Designing a minibinder against a polyketide cyclase from Phyllobacteriaceae

Target sequence: MMARMITMSHDYDAPARELWRIATDWNCLRRAVGKTVTFGPLPAEPMHKGQLIHTTVSLFGVLPAFAYTLKIREFDATAMHLETSESGGGIDRWEHTIDVEPRDHGSRLSDKLVISSGWLTPATALWARIMLSRRHRPRRAMLSESQEARKPADGPFIACLTDKS

Starting binder: DDEEEREAKKLQLKIAIKVFKVLTREEDEVIRELRRRRGSEEEEELEEILEEIREVLPGLRNRIEILGRELGDEEALEFAEENA

Computed backbone of the complex, before any changes:
Amino acid sequence: MMARMITMSHDYDAPARELWRIATDWNCLRRAVGKTVTFGPLPAEPMHKGQLIHTTVSLFGVLPAFAYTLKIREFDATAMHLETSESGGGIDRWEHTIDVEPRDHGSRLSDKLVISSGWLTPATALWARIMLSRRHRPRRAMLSESQEARKPADGPFIACLTDKS
Amino acid sequence: DDEEEREAKKLQLKIAIKVFKVLTREEDEVIRELRRRRGSEEEEELEEILEEIREVLPGLRNRIEILGRELGDEEALEFAEENA
């Protein structure tokens, strides 16, 4: 059986640790995939090695939902390394690796994905490439929001005039 | 057996047509996004995706035609011809 490997990388103007947090949070995942993937239930607890998720997936918001299984094979927060194995909807193999690393001015997220779905593998690989590409803008937006929310109150001190109890 | 094989091909054909339609819709969306994002940092990646969609669609169309012929499915053959 022939598999396809996809690699993509995206740069962000944010510290690597913030990018890692965004990339490994279930709620941020749901926001990042937007309309390309609609997930059913996702865990409330953080990602961890060995976590097994049974959910549903609807693709592009127009295809019928199908049963989907996701397993966290590796989760190394120190190295900022994540591996998942996923299956469902006629996909024979879906092995996804995410690595986050610091850069000179920000950080980089790298996706490696190995896919096989028989004769549909080229179309499935293209679809995965679209999905991975479409995560970039929402991630950038979430990082900008996070940085503004964590901005210290040591600039012009308007924050002391705001009751944030 | 021959009946199981024929039913599997019918399923494959249905999936292929649905995937083709989705990718055609995505092609249109990428074209619109390119117009909105011209000159942006995203432009080159979107152009690469568009080129890849255009490379994948003919192969998928050919697969639809092959399955249509094997099944005697005239609607599938018309679909493939319309999208040649």
């Amino acid at each position: 059986m022939m598999a396809r490997m996809i690699t993509m990388s995206h740069d962000y103007d944010a510290p690597a640790r913030e990018l890692w947090r965004i990339a490994t949070d279930w709620n941020c995942l749901r926001r990042a995939v937007g309309k390309t993937v609609t997930f059913g239930p996702l865990p409330a607890e953080p990602m961890h090695k060995g976590q097994l998720i049974h959910t549903t997936v609807s693709l592009f918001g127009v295809l019928p939902a199908f049963a989907y299984t996701l397993k966290i094979r590796e989760f190394d927060a120190t190295a900022m390394h994540l591996e998942t194995s996923e299956s469902g909807g006629g996909i024979d193999r879906w092995e996804h690796t995410i690595d986050v690393e610091p850069r000179d001015h920000g950080s980089r997220l790298s996706d490696k994905l190995v896919i096989s779905s028989g004769w549909l593998t080229p179309a499935t690989a293209l679809w995965a490439r679209i999905m991975l590409s479409r995560r970039h803008r929402p991630r950038r937006a979430m990082l900008s929001e996070s940085q503004e929310a964590r901005k210290p109150a040591d600039g012009p001190f308007i924050a002391c005039l705001t009751d944030k109890s | 057996d021959d009946e199981e094989e024929r039913e599997a091909k019918k399923l494959q054909l249905k999936i292929a047509i649905k995937v083709f339609k989705v990718l055609t819709r995505e092609e249109d969306e990428v074209i619109r996004e390119l117009r909105r994002r011209r000159g942006s940092e995203e432009e080159e990646e979107l152009e690469e995706i568009l080129e890849e969609i255009r490379e994948v669609l003919p192969g998928l169309r050919n697969r639809i035609e092959i399955l249509g012929r094997e099944l005697g499915d005239e609607e599938a053959l018309e679909f493939a011809e319309e999208n040649a």

None of these binders was made or tested, so every structure and binding effect described here is a prediction.

1. With Leu11Ala/Glu29Lys, predicted binding was better, and this candidate became the baseline. Both swaps sat in the binder's first helix, where position 11 made no steady contact either way. Glu29 had only grazed target Arg134, and Lys29 put a like charge beside it. Binder Ile49 gained packing against target Arg129, while binder Glu48 lost its salt bridge there. These contacts did not readily explain the gain.

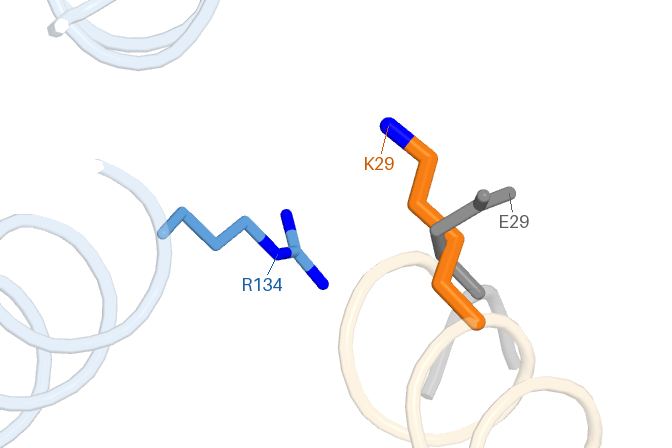
Glu29Lys beside target Arg134, with the old side chain gray, the new one orange and the target blue. The close-ups each come from a single predicted structure, whose polar contacts are dashed; the description keeps to bonds found in a majority of the models.

2. The Glu33Leu/Arg37Tyr variant's predicted affinity stayed about level with the baseline, which was retained. Leu33 gave up a salt bridge to target Arg137. One turn along the first helix, Tyr37 still lay against that arginine, without the old like charge. A lost attraction and a relieved repulsion may have cancelled out.

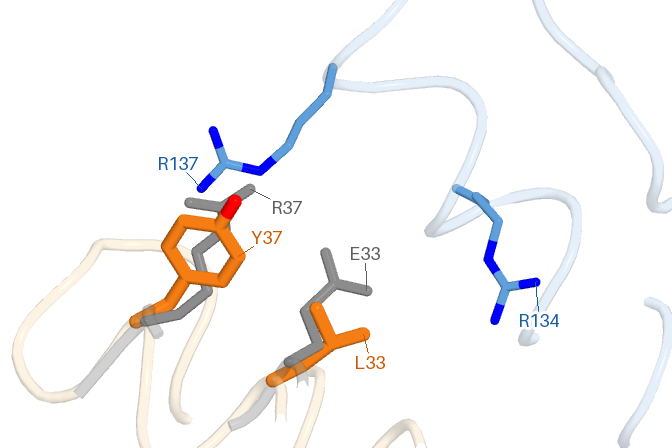
Arg37Tyr and Glu33Leu with target Arg134 and Arg137.

3. In the modelling, Leu23Val/Glu26Trp appeared neutral and was not kept. The smaller Val23 still reached target Leu126. Trp26 lost the salt bridge to target Arg134, but kept target Phe60 and Ile130 and added Trp127. Binder Ile15 and Val19 also picked up hydrophobic contacts, so extra packing along the first helix plausibly offset the missing charge pair.

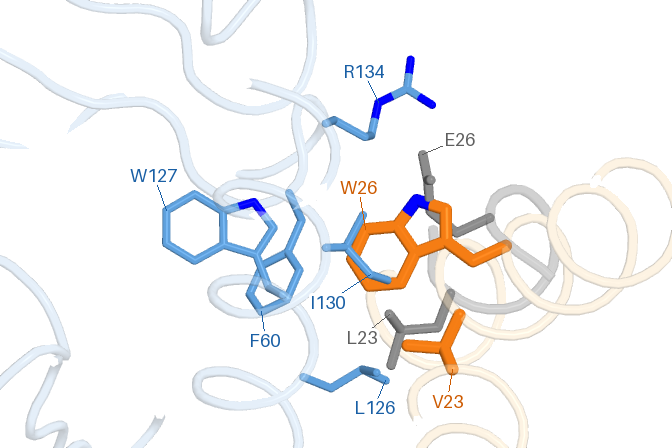
Glu26Trp and Leu23Val with target Phe60, Leu126, Trp127, Ile130 and Arg134.

4. With Val30Thr/Glu75Ala included, the binder was expected to track the baseline closely, and neither swap was adopted. Val30 had only brushed target Arg134, and Thr30 found no steady partner. Position 75, in the third helix, had none before or after, so little changed at the interface.

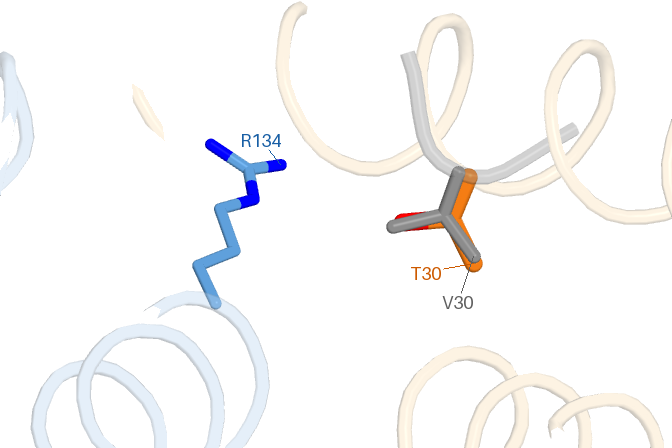
Val30Thr with target Arg134.

5. Under Lys29Ser/Arg37Val, computed binding was worse, so the baseline stood. The swaps removed like charges near target Arg134 and Arg137, but the shorter side chains hardly reached those residues. Lost packing on Arg137 may have outweighed any electrostatic relief, although neither swap was tried alone.

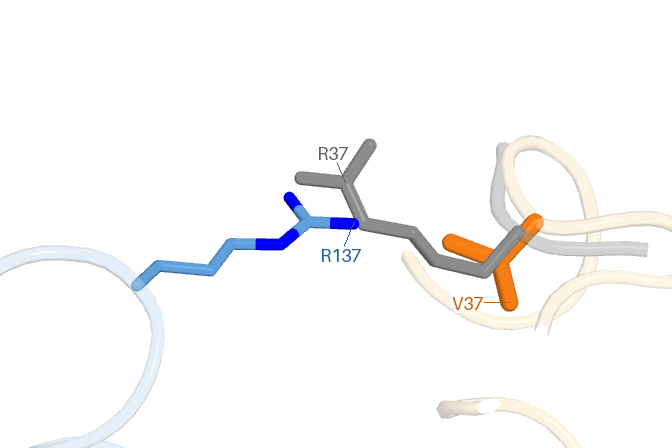
Arg37Val with target Arg137.

6. The modelled affinity of Gln12Ile/Ala16Ile/Leu60Tyr/Arg63Ile sank below the baseline, and the set was dropped. Binder Gln12, Ala16 and Arg63 had all rested against target Trp119, whereas the isoleucines made little or no contact. In the second helix, Tyr60 replaced a marginal leucine contact with hydrogen bonds to the target backbone at Trp119, Leu120 and Ala123. Stripping the packing around the tryptophan probably cost more than those bonds returned.

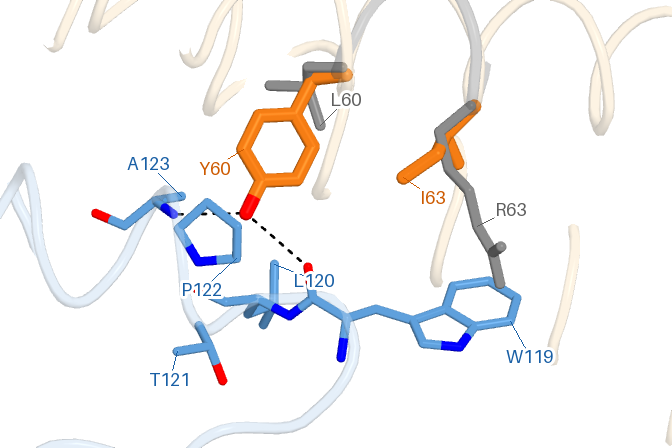
Leu60Tyr and Arg63Ile with target Trp119, Leu120, Thr121, Pro122 and Ala123.

7. In the predictions, Ile15Thr/Lys18Leu/Arg37Tyr/Glu47Lys appeared to boost binding, and all four swaps entered the baseline. Ile15 had scarcely met target Leu120, while Thr15 settled against both it and Trp119. Leu18 kept the contact with target Leu63, offering a nonpolar partner in place of lysine. Tyr37 exchanged a like charge for a hydrogen bond to target Arg137 and preserved the packing. Binder position 47 stayed out of contact. The three first-helix swaps made chemical sense, but none could be credited individually.

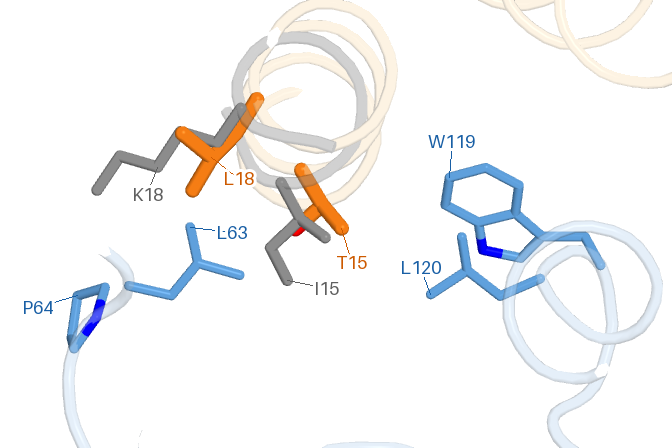
Lys18Leu and Ile15Thr with target Leu63, Pro64, Trp119 and Leu120.

8. Carrying Glu42Tyr/Leu60Tyr, the binder was predicted to outbind the baseline, and it took over that role. Glu42 had formed salt bridges with target Arg137 and Arg140; Tyr42 instead lay against His136 and Arg137 and hydrogen-bonded to Arg140. Farther along the second helix, Tyr60 packed against target Trp119 and Ala123 and bonded to their backbone, where leucine had made only glancing contact. Tyrosine's ring and hydroxyl seemed to suit both sites. Unlike in candidate 6, Tyr60 arrived with the other partners of Trp119 intact.

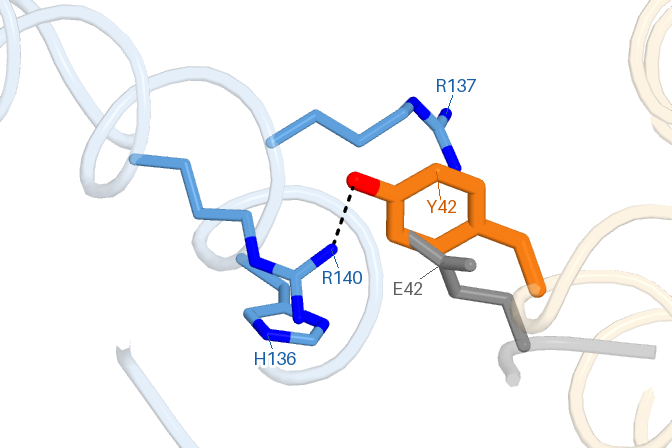
Glu42Tyr with target His136, Arg137 and Arg140.

9. Under Gln12Lys/Glu41Asp, predicted binding was essentially unaffected, and the baseline was unchanged. Lys12 leaned on target Trp119 as glutamine had, and Asp41, in a binder loop, preserved the salt bridge to target Arg140. Each replacement apparently did the same job as the original.

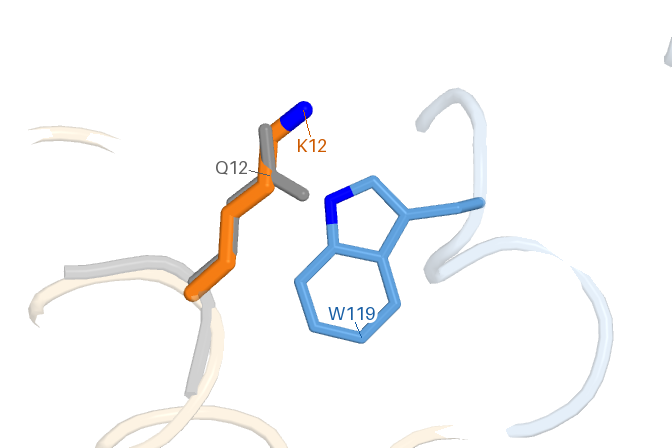
Gln12Lys with target Trp119.

10. The Tyr37Asp/Val56Ser variant's computed affinity fell far below the baseline, and it was discarded. Asp37 formed a salt bridge with target Arg137, but the tyrosine's packing and hydrogen bond disappeared, as did binder Glu33's bridge to that arginine. In the second helix, Val56 had covered target Pro122 and Leu126, while the small, polar Ser56 only skimmed Leu126. A new charge pair seemed a poor substitute for packing at two sites.

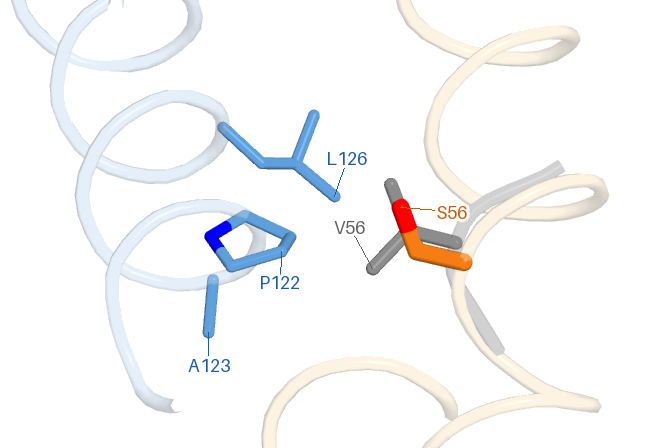
Val56Ser with target Pro122, Ala123 and Leu126.

11. As modelled, Glu26Leu/Lys29Trp appeared to compromise binding severely and was rejected. Leu26 stayed against target Phe60 and Ile130 but could not pair with Arg134, while Trp29 replaced a like charge with packing on Ile130 and Arg134. Meanwhile, binder Leu18, Val22 and Arg25 lost contacts with target Leu63, Phe60 and Val62, respectively. Since candidate 3 had tolerated losing the same salt bridge, the loosened hold on this target loop may have mattered more.

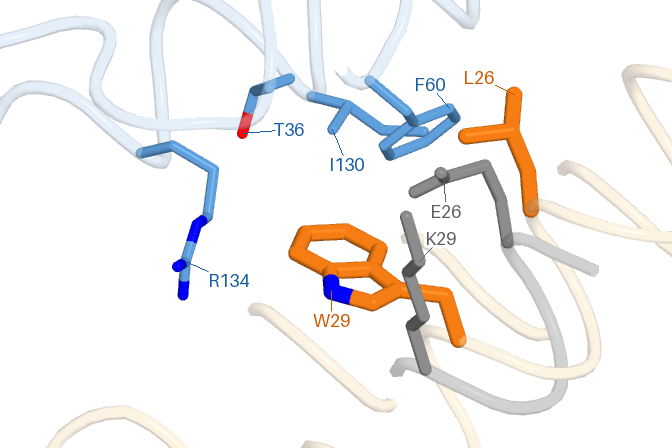
Glu26Leu and Lys29Trp with target Thr36, Phe60, Ile130 and Arg134.

12. With Arg63Ile/Glu75Ala in place, the binder was expected to roughly match the baseline, which stayed as it was. Ile63 maintained the contact with target Trp119, and binder position 75 again had no steady partner. This suggested that binder position 63 did not need a charge, and that Arg63Ile alone might not explain candidate 6.

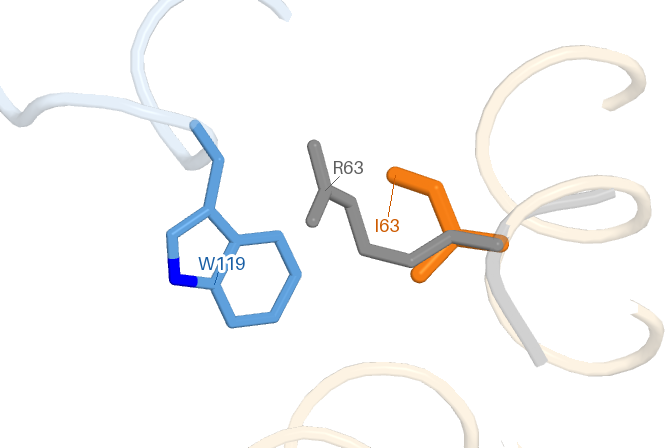
Arg63Ile with target Trp119.

13. Under Val22Pro/Tyr60Ser, modelled binding was far worse, and both swaps were left behind. Ser60 lost all the tyrosine's packing and backbone hydrogen bonds at target Trp119 and Ala123, and binder Thr15 also came off Trp119. Pro22 still touched target Phe60 and Leu63, but proline lacks the amide hydrogen that a helix uses and could have strained the first helix. Either swap might have driven the drop.

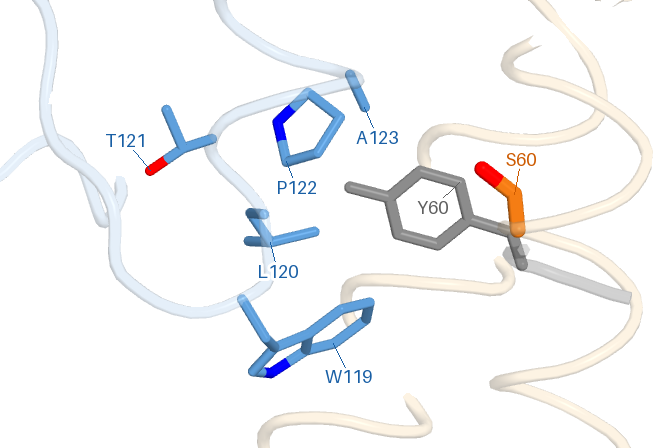
Tyr60Ser with target Trp119, Leu120, Thr121, Pro122 and Ala123.

14. The Glu45Asp/Arg63Gln variant's predicted affinity dropped below the baseline, so it was not carried forward. From the second helix, Glu45 had touched target Met8 and hydrogen-bonded to His10 and Ser133. Asp45, one methylene shorter, lost the Met8 contact and the bond to Ser133. Gln63 still met target Trp119, which made the shortened reach the likelier cause, though it was not isolated.

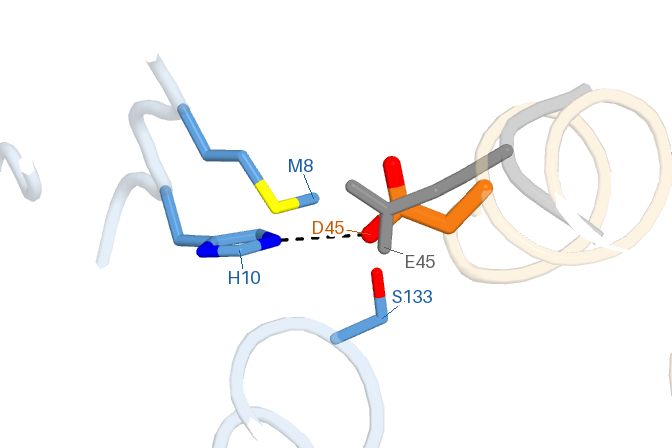
Glu45Asp with target Met8, His10 and Ser133.

15. By the calculations, Val19Ile/Glu26Phe appeared to weaken binding sharply, and the baseline held. Ile19 made firmer contact with target Ala123. Phe26 kept target Ile130 and found Phe157, but lost Phe60 and the Arg134 salt bridge. The binder shifted on the target, and its Val22 and Arg25 came away from the loop around target Phe60, echoing candidate 11.

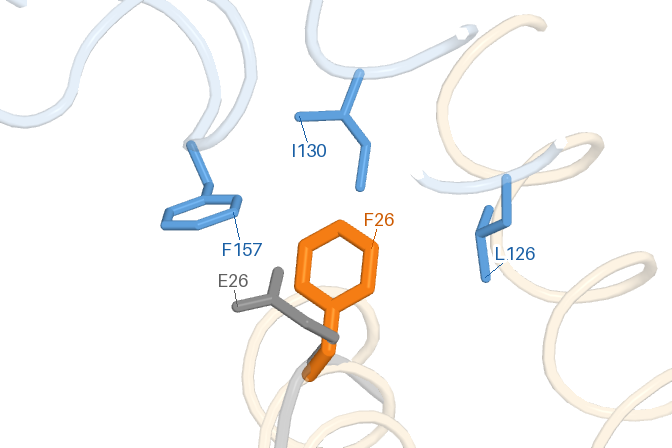
Glu26Phe with target Leu126, Ile130 and Phe157, the old binder overlaid on the new pose.

16. With Glu33Tyr/Arg63Ala included, the binder was predicted to fall well short of the baseline, and the pair was set aside. Glu33 had bridged target Arg134 and Arg137, whereas Tyr33 merely grazed Arg134. Ala63 lost target Trp119, which isoleucine and glutamine had reached in candidates 12 and 14. Both losses probably contributed, though their shares were unresolved.

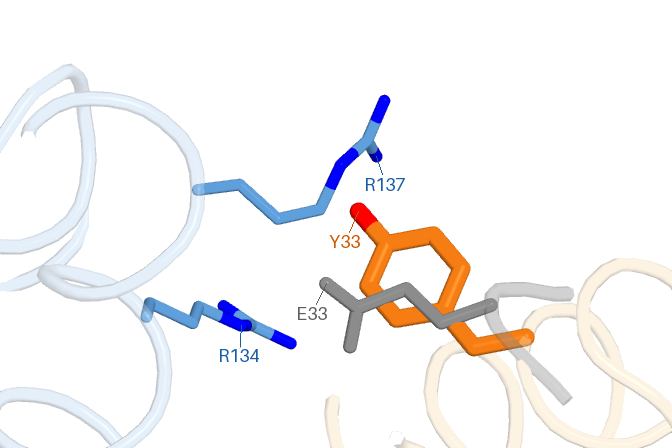
Glu33Tyr with target Arg134 and Arg137.

The best design overall was candidate 8, which carried Leu11Ala/Ile15Thr/Lys18Leu/Glu29Lys/Arg37Tyr/Glu42Tyr/Glu47Lys/Leu60Tyr. It was predicted to bind far better than the start, with a confidently modelled interface.

Final binder: DDEEEREAKKAQLKTAILVFKVLTREEDKVIRELRRYRGSEYEEELKEILEEIREVLPGYRNRIEILGRELGDEEALEFAEENA

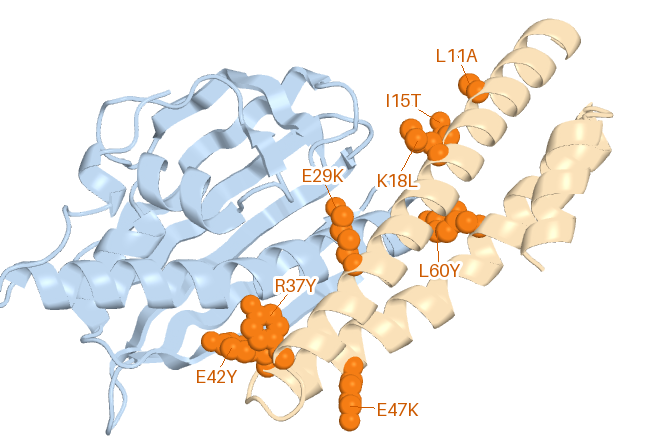
The final complex, with the target pale blue, the binder pale orange and side chains that differ from the start as orange spheres.

Because the swaps came in groups, the preferences at single positions remained inferences. The predictions favored surrounding target Trp119 with binder Gln12 or Lys12, Thr15, Ala16, a side chain longer than alanine at 63, and Tyr60 to bond with the nearby backbone. They also favored nonpolar partners for the hydrophobic patches: binder Leu18 and Val22 at the loop bearing target Phe60 and Leu63, and binder Leu23, Ile49, Ile53 and Val56 along target Leu126 and Ile130.

At target Arg134, Arg137 and Arg140, the favored design mixed acids (binder Glu26, Glu33 and Glu41) with tyrosines that both packed and hydrogen-bonded (binder Tyr37 and Tyr42). Binder Glu45 supplied the reach for target His10 and Ser133, and binder Glu52 paired with target Arg4 and Arg129.

The predictions disfavored candidates that shrank binder positions 37, 45, 56 or 60, put proline in the first helix, or removed packing from target Trp119. Hydrophobic replacements for binder Glu26 were at best neutral, and fared much worse when the first helix also lost contacts with the loop around target Phe60.